Scientist: What is the target?

Colleague: An LpdD-like chaperone-like domain-containing protein, possibly just one domain of it. The site combines hydrophobic helix surfaces with strands and loops rich in histidine and basic residues.

Scientist: The target sequence is: MSTKVFEVTKAGYSIKAEVTIIGKDLLIALTGGDTPHIGTITWLGKDASSDTTRFPSHHGRFHKDDVLSEVLLKQINPVLPGTCVITAGVHVNGITKEQITASFEMTEELGKDMAAWLATRDFSTEEPRYEHYHKTYQD

The starting binder is: MSREEELEELQRLLMELMLLNMQVGDEVTPDIREIVREIRREGRRLGYDVEAPEPQSPEEVDALEESLREFLRRERRRQQ

Folding the sequences together gives this model.
Amino acid sequence: MSTKVFEVTKAGYSIKAEVTIIGKDLLIALTGGDTPHIGTITWLGKDASSDTTRFPSHHGRFHKDDVLSEVLLKQINPVLPGTCVITAGVHVNGITKEQITASFEMTEELGKDMAAWLATRDFSTEEPRYEHYHKTYQD
Amino acid sequence: MSREEELEELQRLLMELMLLNMQVGDEVTPDIREIVREIRREGRRLGYDVEAPEPQSPEEVDALEESLREFLRRERRRQQ
């Protein structure tokens, strides 16, 4: 299993970025605060565009954690080896403006650390080969 | 401050607004009102259309967020 965890602490709480490598593709979970969760999912589209789905939260409202996903993606985009999917769920009870500012700073730092790590890896051998798919069942 | 730097600051205000507004129930808080007013002041200088009335509910703030996000997206395309 190719999983790496990055974590930063500021303003009395932490944000974690957990990246799983699948071939040349990345699954990333951004979590933090008092109640880590999956609030949004963002993926990198063709031609470097991104797209996001926001899940329901409360009172007919939706999560907006993709704000942090975009901060992370800005840092790692230049070194992405393939498809990238980011889930984000950071919740601090009674979050302050200082803690909101810290969330952007922590996520930027996580992104820089992840980008540096990705840049050291070789993904050239992870390209798929397409062959005949004749599978014979043998008892 | 360059226009690019001013657009980046407006983007930062938008992101702060989104994080604050996602945590409210059914009323706009004083902190949200303050940020909305700053966005409208700075956005007007940058060409963002602020003819719509100030939002009075979290859902109207959601609409402002999307309108501003679209404006900023268009401005980035202009700079390429």

How do they meet?

Colleague: The binder's first helix lies against target V67, I100 and F104, its second reaches K97, and its third faces R61 and K64. All structures and outcomes here come from computation, not measurement.

Scientist: Take L20Q with P58D. Binder L20, in the first helix, rests on target I100, and the backbone of P58, in the third, hydrogen-bonds to target R61. In what direction, if any, would they move binding?

Colleague: Sharply downward, by prediction. No reliable pose emerges, so there are no new contacts to read. Losing a hydrophobic contact or proline's rigidity might be responsible. The starting binder remains the current lead.

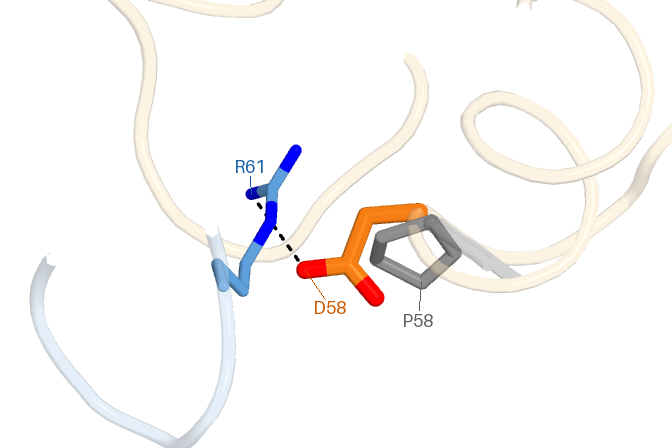
P58D near target R61, with the old side chain gray, the new one orange and target residues blue. In every panel, a dashed line is a polar contact in that particular model; only those that persist from model to model count as bonds in the text.

Scientist: Binder N21, in the first helix, hydrogen-bonds to target R61 through backbone and side chain. With N21E, is binding tightened or loosened?

Colleague: Loosened, by the look of the prediction, so it is dropped. Glutamate forms salt bridges with target R61 and K64 but loses the hydrogen bonds. The shorter amide's fit may matter more than opposite charge.

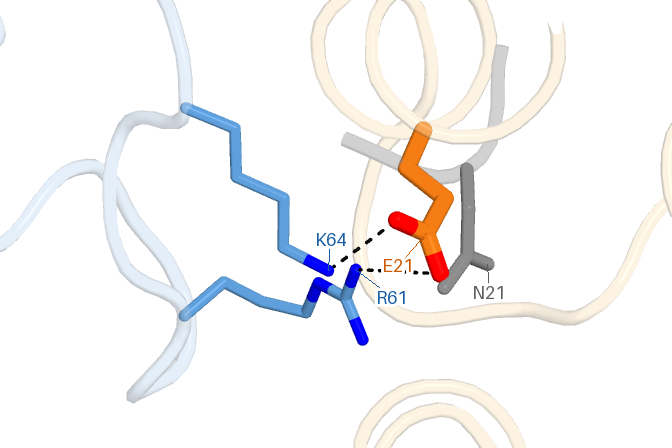
N21E with target R61 and K64.

Scientist: Now R12E with Q23Y, both in the first helix. R12 has no steady partner, and Q23 touches target I95. Is this mutant a stronger binder than the current lead, or a weaker one?

Colleague: Neither; it is predicted to bind equivalently and isn't kept. The pose shifts, and tyrosine packs against target I95, I100 and S103, hydrogen-bonding to the serine. Binder N21 loses its bonds to target R61, so gains and losses may cancel.

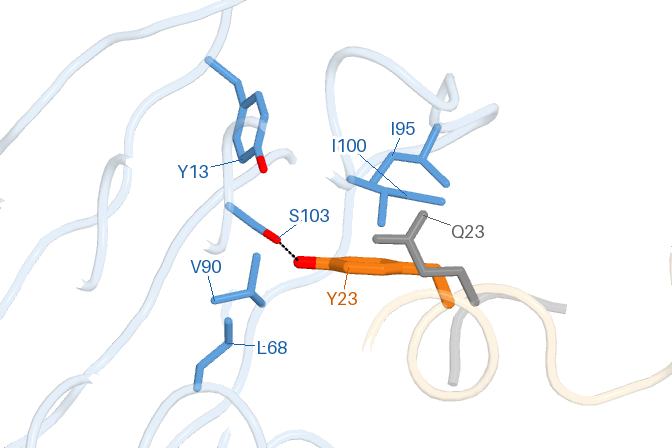
Q23Y, with the old binder laid onto the new pose, among target residues including I95, I100 and S103.

Scientist: Binder E42, in the second helix, makes no lasting target contact. If E42L went in, would the complex be more or less stable?

Colleague: More stable, as modelled, and it becomes the current lead. Leucine doesn't engage the target either. Binder L19 gains target L68 and Q23 bonds to the backbone of target V90, while some backbone bonds to target H58 and R61 disappear. The effect looks indirect, perhaps through how the helices settle.

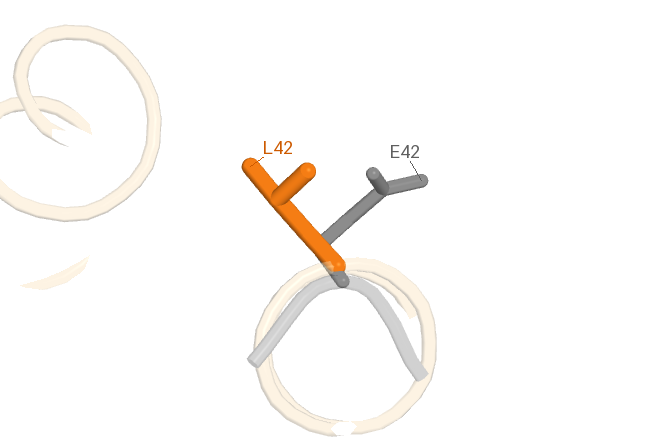
E42L, with no target residue close enough to draw.

Scientist: Consider M22D with I35F. First-helix M22 lies against target S57, H63 and K64, and second-helix I35 against target K97. Could these swaps weaken the interaction?

Colleague: Unlikely; they are predicted to strengthen it, and both join the current lead. Aspartate hydrogen-bonds to the backbone of target K64, despite the like charge of target D65 nearby, and phenylalanine keeps the K97 contact. Backbone bonds from binder N21 and V24 return. A polar anchor may suit this loop, but neither swap can take sole credit.

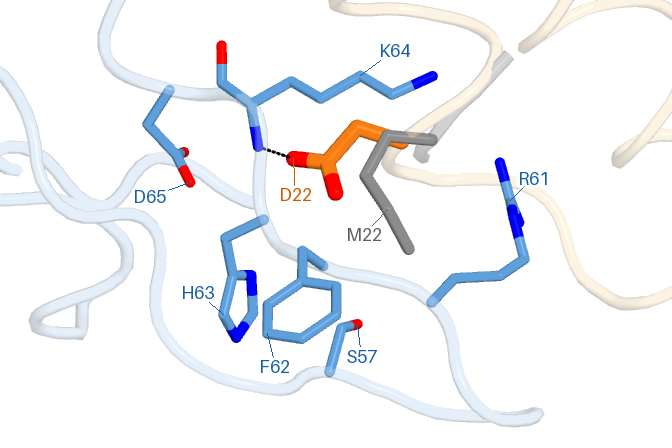
M22D with target residues including H63, K64 and D65.

Scientist: Binder Y48 sits in a loop with no regular target partner. Can you tell me whether Y48F is better, worse or the same for binding?

Colleague: The same, by prediction, so tyrosine stays. Phenylalanine also makes no steady contact, and the hydroxyl seems dispensable.

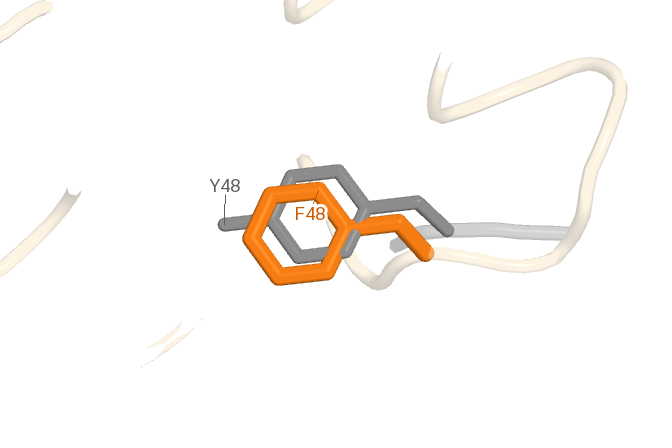
Y48F, with no target residue within drawing range.

Scientist: What about R12A with P58L? Binder R12 still lacks a partner, and P58 now packs against target R61. Which way would binding move?

Colleague: Upward, in the model, and both enter the current lead. Alanine stays clear of the target, while leucine lies against R61, perhaps suiting arginine's hydrocarbon stem. Binder G25 also gains a backbone bond to target H58, and D31 meets target K97. This mutant alone can't separate the swaps.

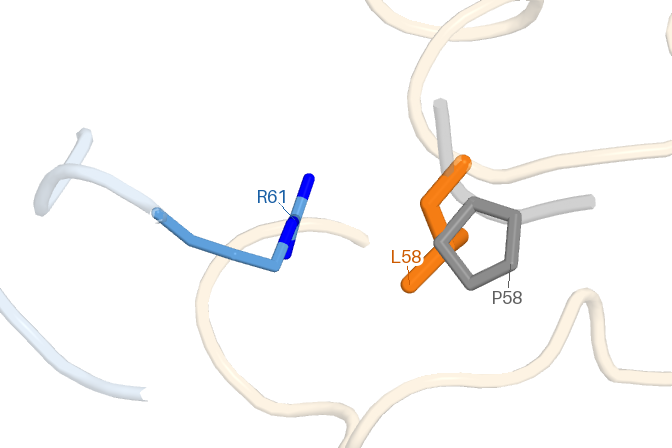
P58L beside target R61.

Scientist: First-helix M15 covers target V67 and F104, and second-helix E34 forms a salt bridge with target K97. Do M15H and E34D tighten or loosen binding?

Colleague: Seemingly neither, as computed, and they aren't adopted. Histidine covers the same residues and aspartate keeps the salt bridge, which probably explains the tie.

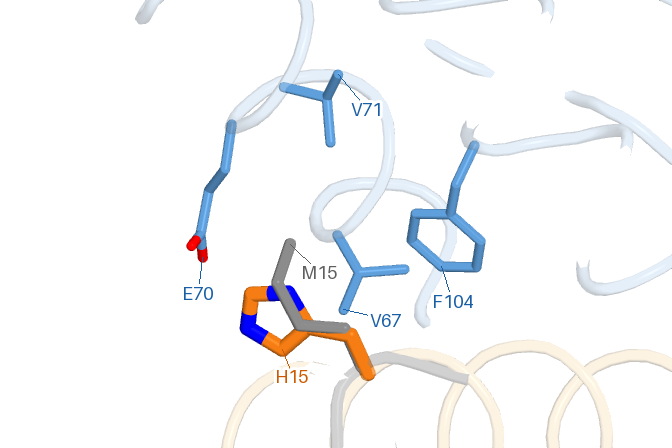
M15H with target V67, E70, V71 and F104.

Scientist: A12R restores arginine where alanine has no steady contact. Does that make a stronger binder or a weaker one?

Colleague: An equivalent one, by prediction, so alanine stays. Arginine only grazes target T101. That suggests P58L supplied most of the earlier gain.

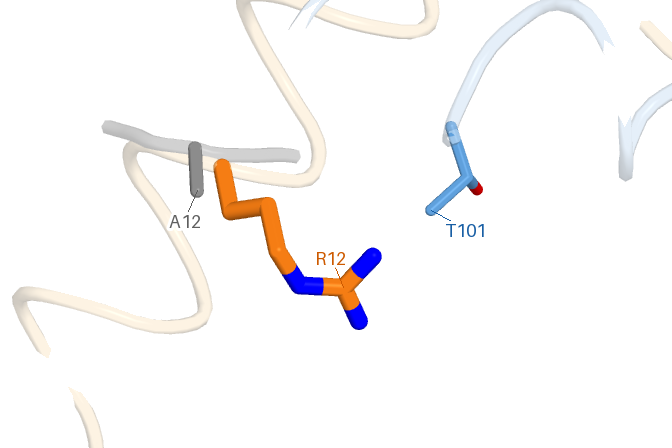
A12R near target T101.

Scientist: Binder Q23 now hydrogen-bonds to target H91 and the backbones of V90 and V92, and touches I95. Binder E65, in the third helix, pairs with target K64. Would Q23T with E65D make the complex more or less stable?

Colleague: Much less stable, in the prediction, and both are rejected. Threonine retains only the I95 contact, and aspartate trades K64 for target R54. Binder D31 and E34 also lose target K97. Both new side chains may be too short for the original partners, though their shares are unclear.

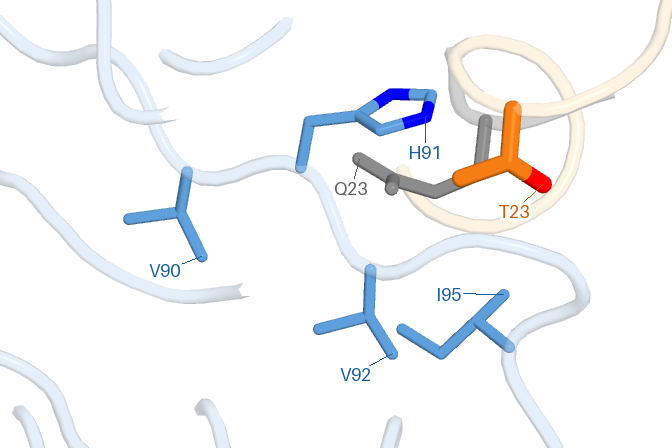
Q23T with target V90, H91, V92 and I95.

Scientist: First-helix L19 nestles among target V67, L68, I100 and F104, and the backbone of loop residue G25 bonds to target H58. Could L19H with G25D weaken the interaction?

Colleague: Unlikely; it is expected to stay similar, so the current lead stands. Histidine keeps that packing and hydrogen-bonds to target S103. Aspartate keeps the backbone bond and adds a bond to target H59. The new bonds may merely repay the cost of removing polar groups from water.

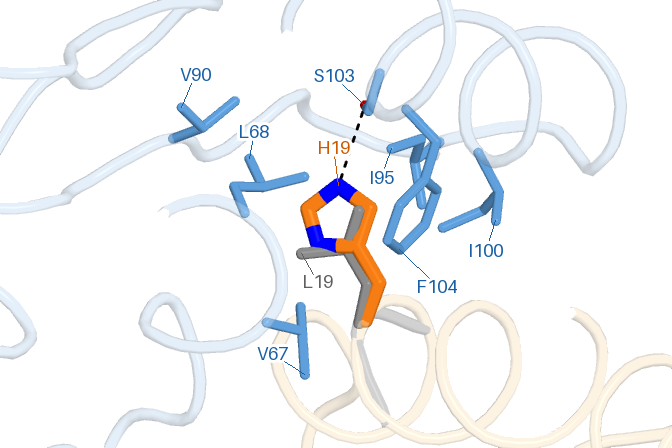
L19H among target residues including V67, L68, I100, S103 and F104.

Scientist: Take M15E with D22M. Binder M15 spans target V67 and F104, while D22 touches target H63 and bonds to the K64 backbone. Is this mutant better, worse or the same?

Colleague: Far worse, as modelled, so neither is kept. Glutamate loses V67, and methionine packs against target K64 and D65 without the hydrogen bond. Charge on a hydrophobic patch and the missing anchor are both plausible causes.

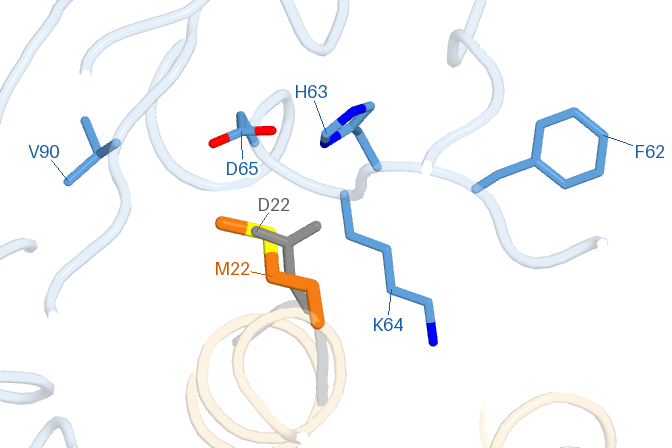
D22M with target residues including H63, K64 and D65.

Scientist: Q23W replaces the glutamine bonded to target V90, H91 and V92, and L58E the leucine against target R61. Together, where would they move binding?

Colleague: Steeply downward, by prediction, and they are discarded. Tryptophan packs broadly but hydrogen-bonds only to V90, and glutamate adds a salt bridge with R61. Binder V24 and G25 lose their bonds to target H58. Bulk may disturb the loop, although tyrosine was tolerated in an earlier, shifted pose, and L58E could also be responsible.

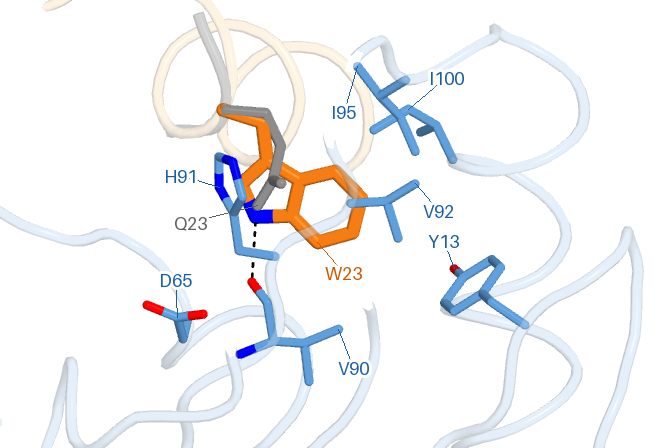
Q23W among target residues including V90, H91, V92, I95 and I100.

Scientist: Binder R41, in the second helix, has no consistent target contact. With R41E, is binding tightened or loosened?

Colleague: Apparently neither, in the model, so arginine stays. Glutamate finds no partner either, which is probably why reversing the charge matters so little.

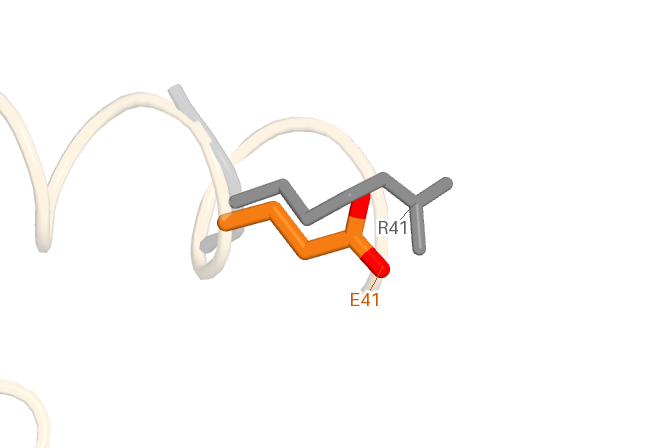
R41E, with no target residue near enough to show.

Scientist: First-helix E16 packs against target I100 and F104 and hydrogen-bonds to T101. Second-helix D31 touches target K97. Do E16L and D31S give a stronger binder or a weaker one?

Colleague: A much weaker one, by prediction, and neither carries forward. Leucine keeps the packing but cannot bond to T101, serine hardly reaches K97, and binder M15 loses target V67. Either acid may help position the binder.

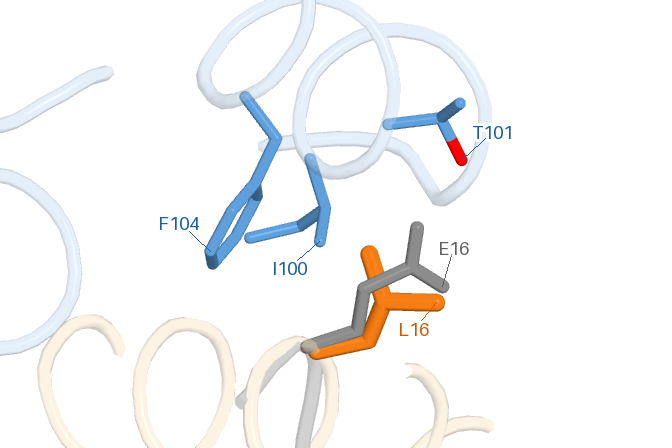
E16L with target I100, T101 and F104.

Scientist: With binder M15 on target V67 and F104, and L58 on target R61, would M15I and L58V make the complex more or less stable?

Colleague: Far less stable, as computed, so the current lead holds. Both keep their partners, and isoleucine adds target V71. However, binder E16 and L19 lose target F104, and G25 loses target H58. These residues branch next to the backbone, which tends to suit helices poorly, so either might disturb the fit.

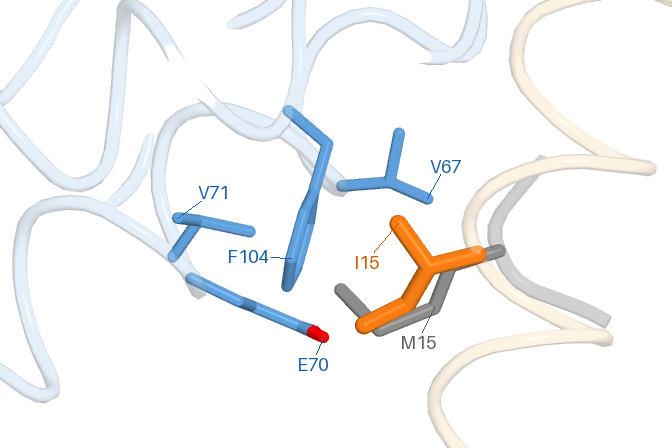
M15I with target V67, E70, V71 and F104.

Scientist: Binder E34 pairs with target K97. Could E34D alone weaken the interaction?

Colleague: Unlikely; the prediction stays similar, and glutamate is retained. Aspartate preserves the salt bridge, perhaps because lysine is flexible enough to follow it.

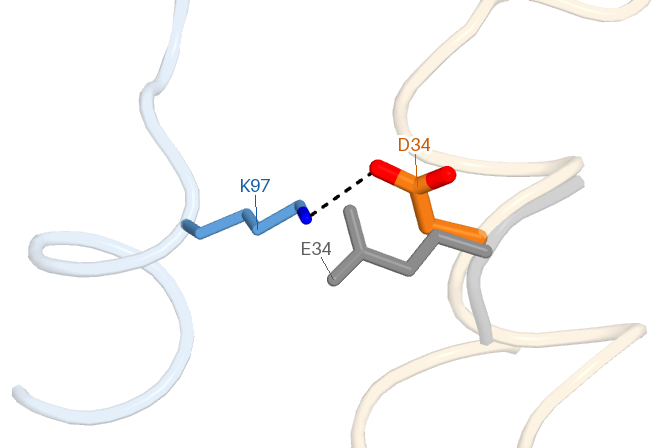
E34D with target K97.

Scientist: Which design is best overall?

Colleague: The one carrying R12A, M22D, I35F, E42L and P58L, predicted to bind far better than the start, with a confidently modelled interface. Its sequence is: MSREEELEELQALLMELMLLNDQVGDEVTPDIREFVREIRRLGRRLGYDVEAPEPQSLEEVDALEESLREFLRRERRRQQ

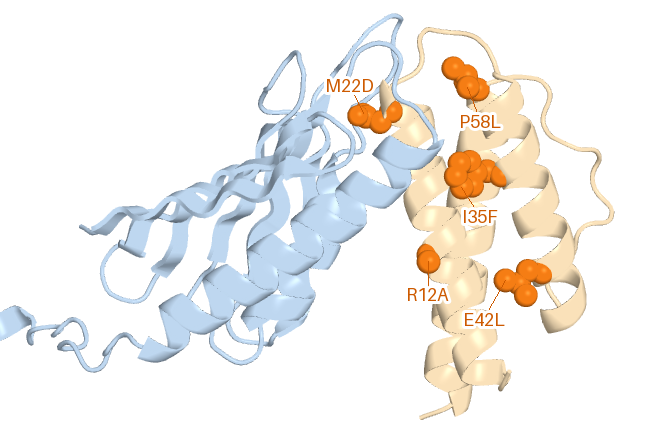
The final complex, with the target pale blue, the binder pale orange and side chains that differ from the start as orange spheres.

Scientist: So what does this target want from a binder?

Colleague: The predictions favor a first helix that covers target V67, L68, I100 and F104 with binder M15, L19 and L20, though histidine appears tolerable at 15 or 19. Beside that patch they favor well-placed polar groups: binder E16 for target T101, N21 for R61, D22 for the K64 backbone, and Q23 for V90, H91 and V92. The following binder loop offers its backbone to target H58.

Target K97 is met by binder D31, F35 and either acid at 34, while target R61 and K64 are served by binder L58, D62 and E65. Leucine at binder position 42 seems to help indirectly, and positions 12, 41 and 48 look permissive.

The predictions argue against trading the hydrogen bonds of N21 for salt bridges. More tentatively, since these swaps came in pairs, avoid an acid at binder 15 or 58, isoleucine at 15 or valine at 58, glutamine at 20, and swaps that strip the polar contacts from 16, 22, 23, 31 or 65.